A phenylalanine stands out on the surface of this bacterial ACT domain-containing protein. It sits on a strand among hydrophobic side chains, near a second strand whose backbone is open to hydrogen bonding. Together they form the site for a 69-residue minibinder.

Target sequence: MLKQLSIYAENRKSTLKNITGILEAEQINILGSVTNDSAEYGIVRMVVSEPDKAAQALEKEGYLCKLTDVTGVEVADEIGNLHHLLQALSESNINVDYVYLSFNRNSGKPILIFHTDDITEVEACLTTKGFIVVQEGRF

Starting binder: SPRAERYVRTMTRLARELVKALMKANGEDPDLRITVVGTVDDRDDIEVVARYPSGRVINTFFFSDRPPN

Computed backbone of the complex, before any changes:
Amino acid sequence: MLKQLSIYAENRKSTLKNITGILEAEQINILGSVTNDSAEYGIVRMVVSEPDKAAQALEKEGYLCKLTDVTGVEVADEIGNLHHLLQALSESNINVDYVYLSFNRNSGKPILIFHTDDITEVEACLTTKGFIVVQEGRF
Amino acid sequence: SPRAERYVRTMTRLARELVKALMKANGEDPDLRITVVGTVDDRDDIEVVARYPSGRVINTFFFSDRPPN
């Protein structure tokens, strides 16, 4: 499982720029992130190279942050591989709250990031099905 | 750089596929616009924005990659 950083902030363009600037000053890479537009207030979700350090740096600057466990699965860069993973999740009746993308700097492969209940069982299920589940500090 | 170009292409394609799949699961058949905004600094920062044809943003994906030493 991976640690996700959740940042509760107003949904403004300057917010993302300010957050990325803080993390850059700490030499922390954003390995994948997502924001959803359409609300005045939102959640910036990201996986980063140093989650605990990132949370501390952002909290020091006044941001409300939370670390959450999420699942990361490598997706080979071939047509249909993302669909195969999404289909496996649906067929296993795994309730996925949200999804986004990251990138494994070491393997060069994309990662699908998602949040579920019962994350340990979900990761075991996906591993049994032959998916490569990414571990914290391994990407 | 060639590494950055491959990275941008791969992440843009997957972002399009993912947003399309999610919207189809929600009963929509979207005509998405995908824009990619890189930074002008010395790093391969990438912002991928998925939009409705109206220009309204659906999702923004952001990535930064600092070369290993």
């Amino acid at each position: 499982m991976l640690k996700q950083l959740s940042i509760y902030a107003e949904n403004r363009k300057s917010t993302l720029k300010n957050i990325t600037g803080i993390l850059e000053a700490e030499q922390i890479n954003i390995l994948g992130s997502v924001t959803n537009d359409s609300a005045e207030y939102g959640i910036v979700r990201m996986v980063v190279s140093e989650p605990d350090k990132a949370a501390q740096a952002l909290e020091k600057e006044g941001y409300l942050c939370k670390l959450t466990d999420v699942t990361g699965v490598e997706v080979a860069d071939e047509i249909g591989n993302l669909h195969h993973l999404l289909q496996a999740l649906s067929e296993s009746n795994i309730n996925v709250d949200y999804v986004y993308l990251s990138f494994n700097r070491n393997s060069g492969k994309p990662i699908l990031i998602f949040h579920t209940d019962d994350i340990t069982e979900v990761e075991a299920c996906l591993t049994t099905k032959g998916f490569i589940v990414v571990q914290e500090g391994r990407f | 750089s060639p590494r950055a170009e491959r990275y941008v292409r791969t992440m843009t394609r997957l972002a399009r596929e993912l947003v399309k799949a999610l919207m189809k699961a929600n009963g929509e058949d979207p005509d998405l616009r995908i824009t990619v905004v890189g930074t002008v600094d010395d790093r391969d920062d990438i912002e991928v924005v998925a939009r409705y044809p109206s220009g309204r943003v659906i999702n923004t994906f952001f990535f930064s990659d600092r070369p290993p030493n």

All structures here are computed, and every verdict on binding is a prediction drawn from them, not a measurement.

The starting binder, our first lead, lays helix 1 across target L82, V99, L101, F103 and P110. Its strand 3 pairs with the backbone of target I30, S33 and T35. Residues belong to the binder unless marked as the target's.

## Candidate 1: S64Q

Q: Is S64Q, on strand 3, harmful to binding?

A: No, it is predicted to help, and this becomes the current lead. Glutamine keeps serine's hydrogen bonds to target I30 and also rests against that residue. Its longer reach plausibly explains the gain, though R66 shifts too, giving up packing on target E24 and gaining a backbone hydrogen bond to target R105.

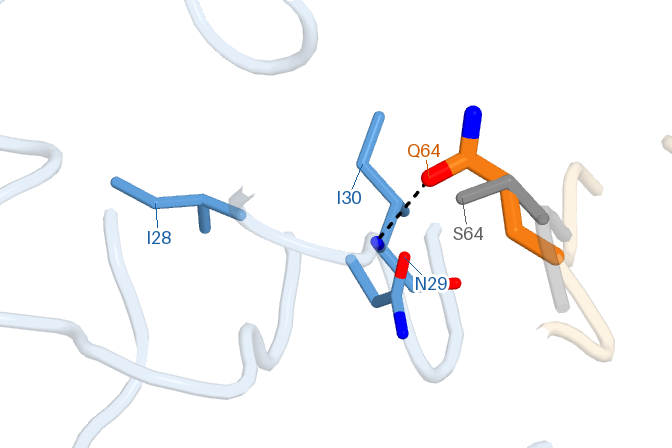
S64Q beside target I28, N29 and I30, with the old side chain gray, the new one orange and target residues blue. Here and below, any dashes link polar atoms that lie close in one sampled model; the description keeps to bonds found in a majority of the models.

## Candidate 2: I58L/Q64F

Q: What does I58L/Q64F, on strand 3, do to binding?

A: Predicted binding weakens, so the lead stays. Position 58 only grazes the target either way. Phenylalanine still touches target I30 but loses the hydrogen bonds, and F62 loses contact with target T20 and I30. A bulky ring may disturb the strand pairing.

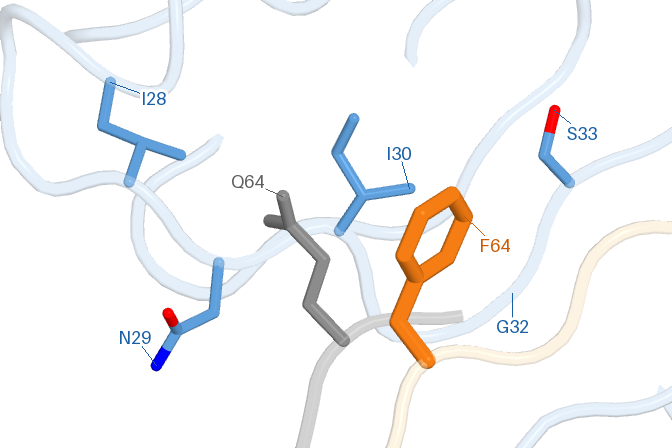
Q64F with target I28, N29, I30, G32 and S33.

## Candidate 3: R6N/N59G

Q: Does R6N/N59G bind more tightly than the current lead?

A: No, it is predicted to bind far more weakly, with no reliable bound arrangement. In the lead, R6 on helix 1 has no lasting target contact, while N59 leans on target V34. Glycine would remove that side chain and could loosen strand 3, making it the likelier cause.

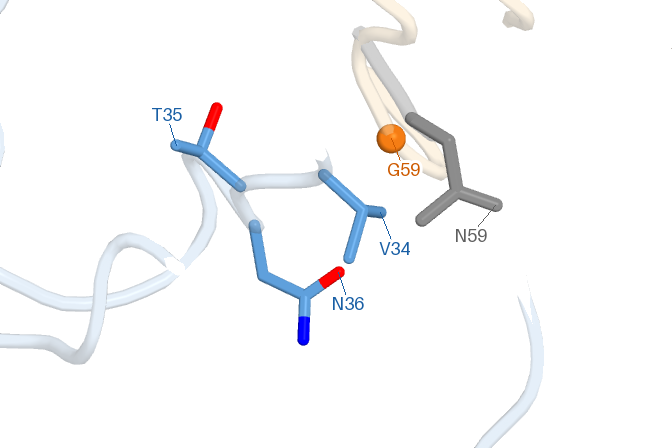
N59G with target V34, T35 and N36.

## Candidate 4: S54D/R66S

Q: How does the loop pair S54D/R66S change affinity?

A: Predicted affinity is about the same, and the lead stays. Position 54 remains off the interface. Serine 66 gives up arginine's salt bridge to target E24 but hydrogen-bonds to target N29, suggesting that the charge pair is dispensable.

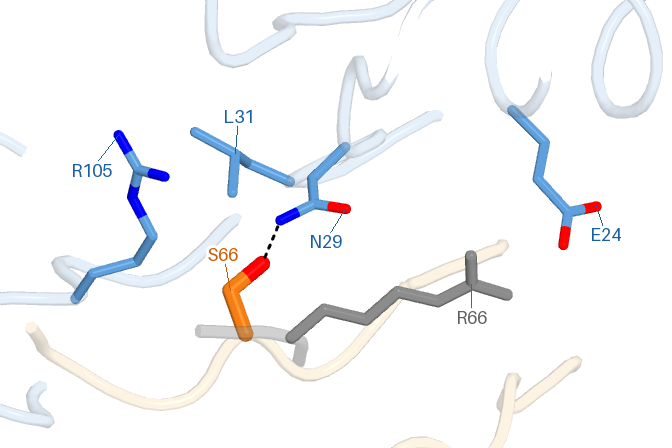
R66S with target E24, N29, L31 and R105.

## Candidate 5: T60K/F63Y

Q: Is T60K/F63Y, in the middle of strand 3, deleterious?

A: Yes, severely so in the prediction, which yields no dependable complex. In the lead, T60 pairs with the backbone of target T35, and F63 nestles against target G32, L101 and S102. Burying tyrosine's hydroxyl could be costly, but lysine's charge may also be responsible.

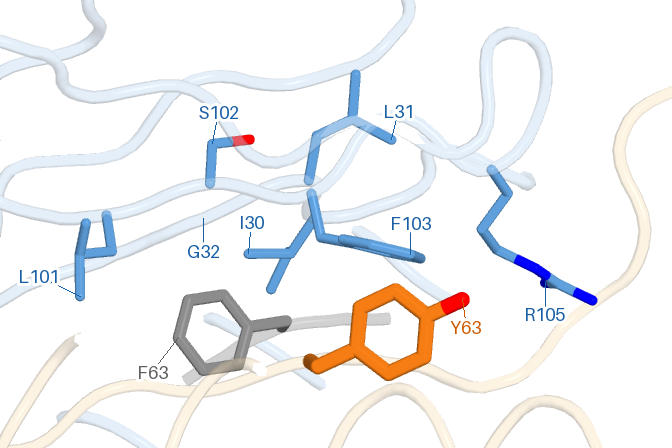
F63Y with target G32, L101, S102 and F103.

## Candidate 6: Q64S/D65V

Q: What consequence does Q64S/D65V have for binding?

A: Modelled binding weakens. Serine keeps the backbone pairing with target I30 but lacks glutamine's side-chain hydrogen bond here. In the adjoining loop, valine loses aspartate's faint contact with target R105, and R66 loses its backbone bonds to target N29 and R105. The result fits the earlier preference for Q64, though D65V may contribute.

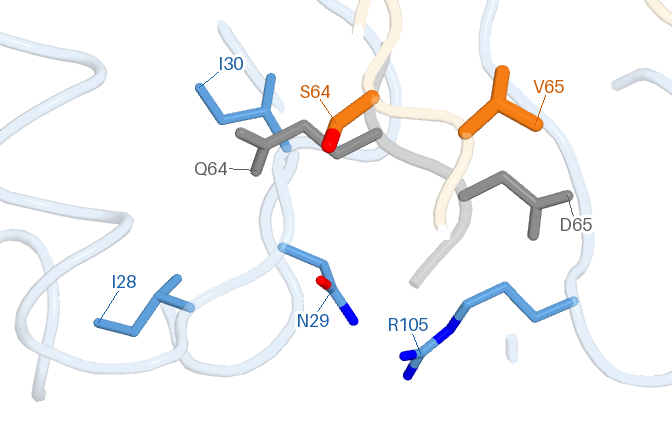
Q64S/D65V with target I28, N29, I30 and R105.

## Candidate 7: Q64L/P67E

Q: Does Q64L/P67E hold the target more tightly than the current lead?

A: No, predicted binding is far weaker, and the binder cannot be placed with confidence. Leucine's side chain cannot hydrogen-bond to target I30. Replacing P67, which brushes target N29 and R105, may also slacken the loop.

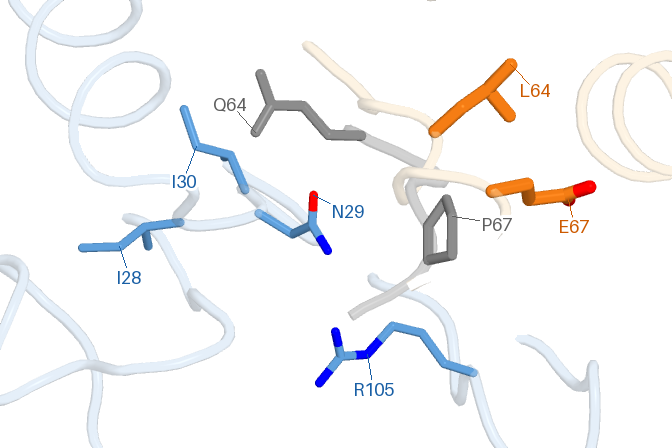
Q64L/P67E with target I28, N29, I30 and R105.

## Candidate 8: F62Y

Q: How does F62Y, on strand 3, affect affinity?

A: Computed affinity hardly moves, so F62 stays. Tyrosine loses contact with target L16 but keeps the packing against target T20 and I30 and the backbone bonds to target S33. Either aromatic ring seems to suit this patch.

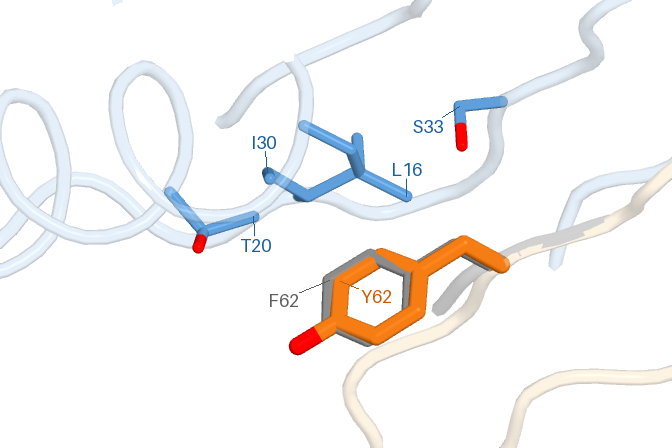
F62Y with target L16, T20, I30 and S33.

## Candidate 9: R43D/F63M

Q: Does R43D/F63M harm binding?

A: No, predicted binding improves greatly, and this becomes the current lead. Methionine lies against target F103, whereas phenylalanine met target G32, L101 and S102. A flexible hydrophobic chain may fit better here than a rigid ring. Elsewhere, E17 gains a hydrogen bond to target H83, and R56 a salt bridge to target D37. Loop position 43 has no stable target contact in either design, but an indirect contribution remains possible.

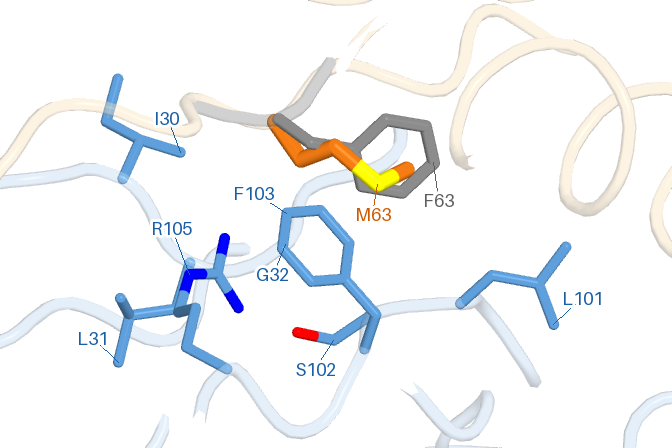
F63M with target G32, L101, S102 and F103.

## Candidate 10: I58Q/T60Q

Q: What happens to binding with I58Q/T60Q?

A: It is predicted to weaken. In the lead, I58 and T60 pair with the backbone of target D37 and T35. Both glutamines instead lean on target V34, and Q60 hydrogen-bonds to target L101. The binder shifts and V57 takes over the pairing with target D37. The cost may lie in helix 1, where L14 leaves target L82 and L18 leaves target L101.

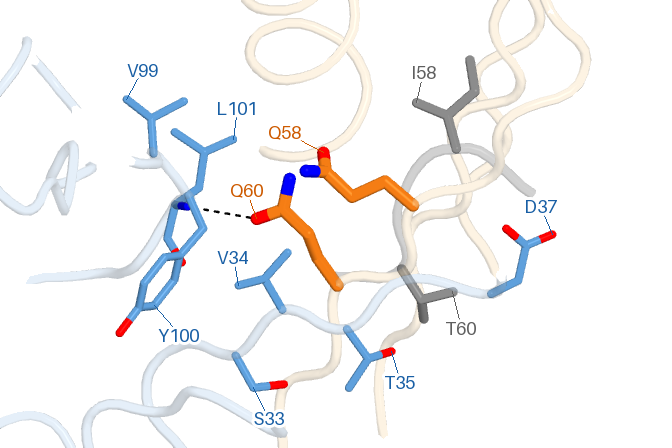
I58Q/T60Q with target V34, T35, D37 and L101.

## Candidate 11: R33P

Q: Does R33P bind more tightly than the current lead?

A: No, predicted binding is essentially unchanged, and the lead stays. Neither residue engages the target from this loop. The salt bridge between R13 and target D77 disappears at no apparent cost.

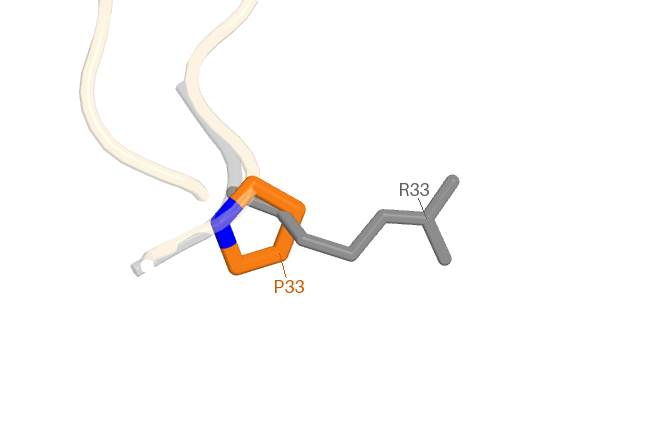
R33P, with no target residue near enough to draw.

## Candidate 12: T60E/N69S

Q: How does T60E/N69S alter affinity?

A: Expected affinity is about level, so neither mutation is kept. Glutamate preserves the pairing with target T35, which uses only backbone atoms. At the binder's tail, serine gives up a glancing contact with target Q27.

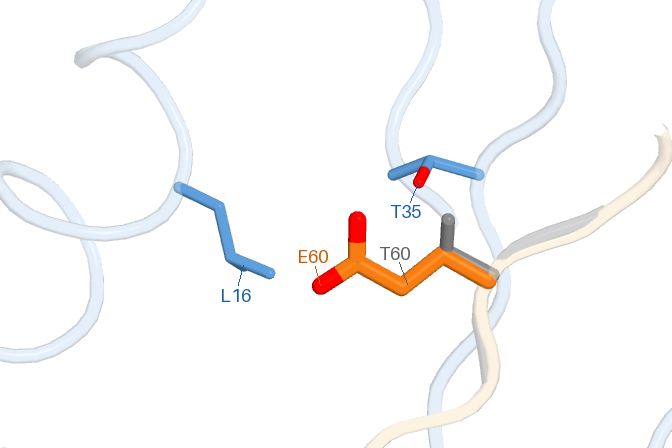
T60E with target L16 and T35.

## Candidate 13: I58Q/D65V

Q: Is I58Q/D65V detrimental to binding?

A: Yes, the predicted loss is large. Q58 still pairs with target D37, and V65 trades a light touch on target R105 for packing on target F103. Meanwhile E17, N59 and Q64 lose contacts with target H83, V34 and R105, respectively. These changes do not fully explain so large a drop, though both mutations also appear in earlier unfavorable pairs.

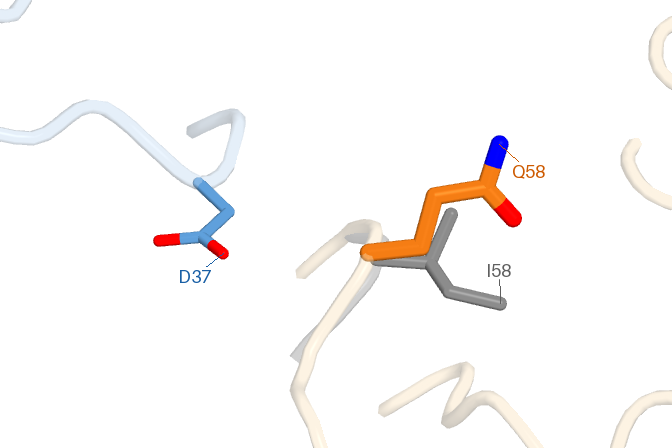
I58Q with target D37.

## Candidate 14: R3I/N69S

Q: What effect does R3I/N69S have on binding?

A: Essentially none is predicted, and the lead stays. Isoleucine drops arginine's marginal contact with target R105, while position 69 skims target Q27 before and after. Both ends of the chain appear to contribute little.

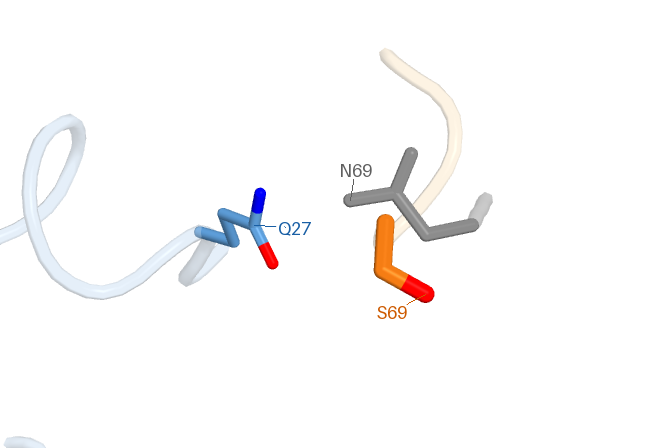
N69S with target Q27.

## Candidate 15: N59Y/T60Q

Q: Is N59Y/T60Q a tighter binder than the current lead?

A: No, modelled binding is about equal, and the lead stays. Tyrosine keeps the contact with target V34 and replaces a hydrogen bond to target N36 with packing. Q60 holds the pairing with target T35, hinting that candidate 10's shift depends on I58Q or on that particular combination.

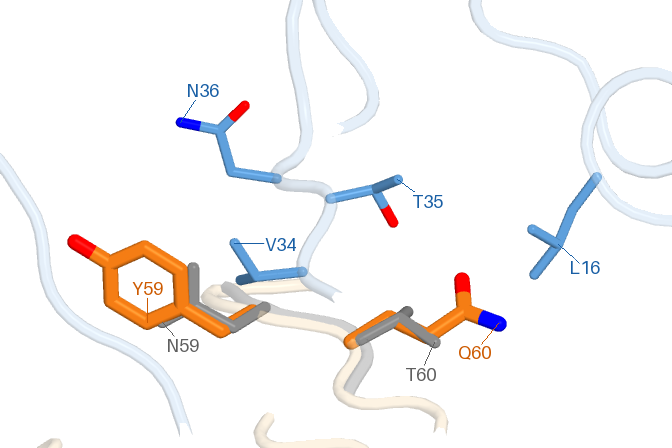
N59Y/T60Q with target L16, V34, T35 and N36.

## Candidate 16: R66N/N69Y

Q: How does R66N/N69Y change affinity?

A: Predicted affinity stays about the same, so neither is kept. N66 loses the salt bridge to target E24 and only brushes target N29, while Y69 settles against target Q27. The two may offset each other, though candidate 4 also suggests the bridge matters little.

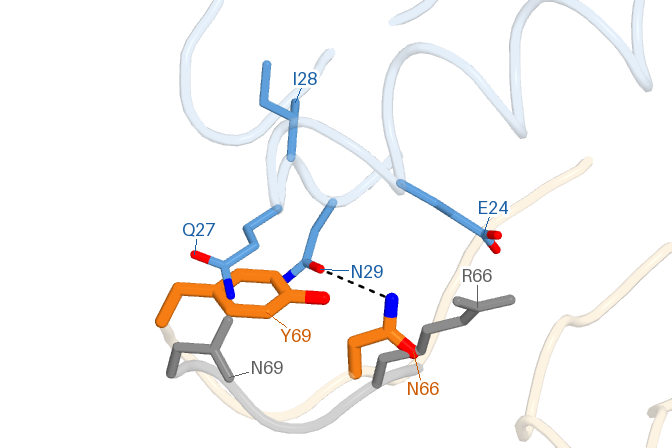
R66N/N69Y with target E24, Q27, I28 and N29.

## Candidate 17: Y7I/V48I

Q: Is Y7I/V48I deleterious to binding?

A: No, it is predicted to be advantageous and becomes the current lead. On helix 1, I7 keeps tyrosine's contact with target F103 but not with target G108. Position 48, on strand 2, stays off the interface. Isoleucine might fit target F103 better or firm up the binder's own fold, but the contacts do not settle which mutation helps.

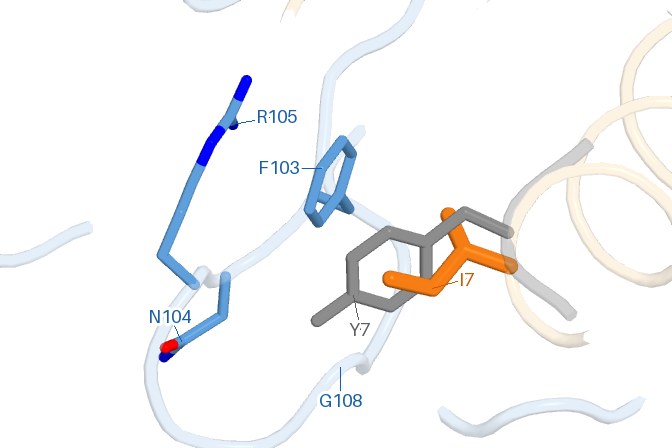
Y7I with target F103, N104, R105 and G108.

## What this target wants

The best design overall carries Y7I/R43D/V48I/F63M/S64Q and is predicted to bind far better than the start.

Final binder: SPRAERIVRTMTRLARELVKALMKANGEDPDLRITVVGTVDDDDDIEIVARYPSGRVINTFFMQDRPPN

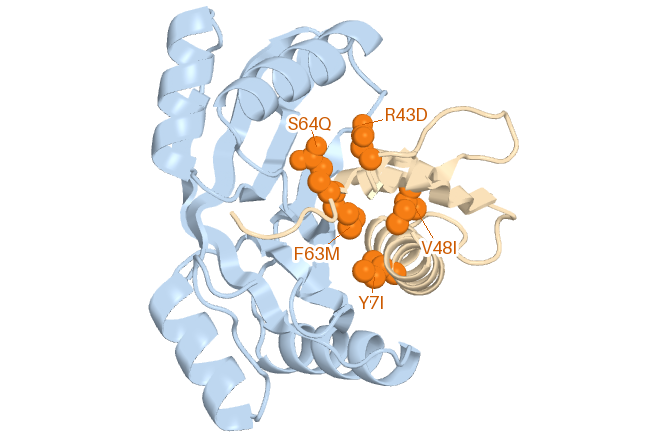
The final complex, with the target pale blue, the binder pale orange and side chains that differ from the start as orange spheres.

The predictions favor a hydrophobic helix face beside a well-paired strand. On the helix, I7 meets target F103, while M11, L14, L18 and L22 cover the patch around target V99, L101 and P110.

On the strand, positions 60, 62 and 64 pair with target T35, S33 and I30, and F61 lies against target V34 and Y100. The models favor a side chain at 59 that reaches target V34, an aromatic ring at 62 and flexible methionine at 63, though methionine is only tested alongside D43. Glutamine at 64, which both touches and hydrogen-bonds to target I30, is the only gain traced to a single mutation.

Positions 3, 33, 54, 66 and 69 look tolerant. The predictions argue against replacing I58 or D65, and against glycine at 59, T60K/F63Y and hydrophobic residues at 64, although each of these warnings rests on paired mutations.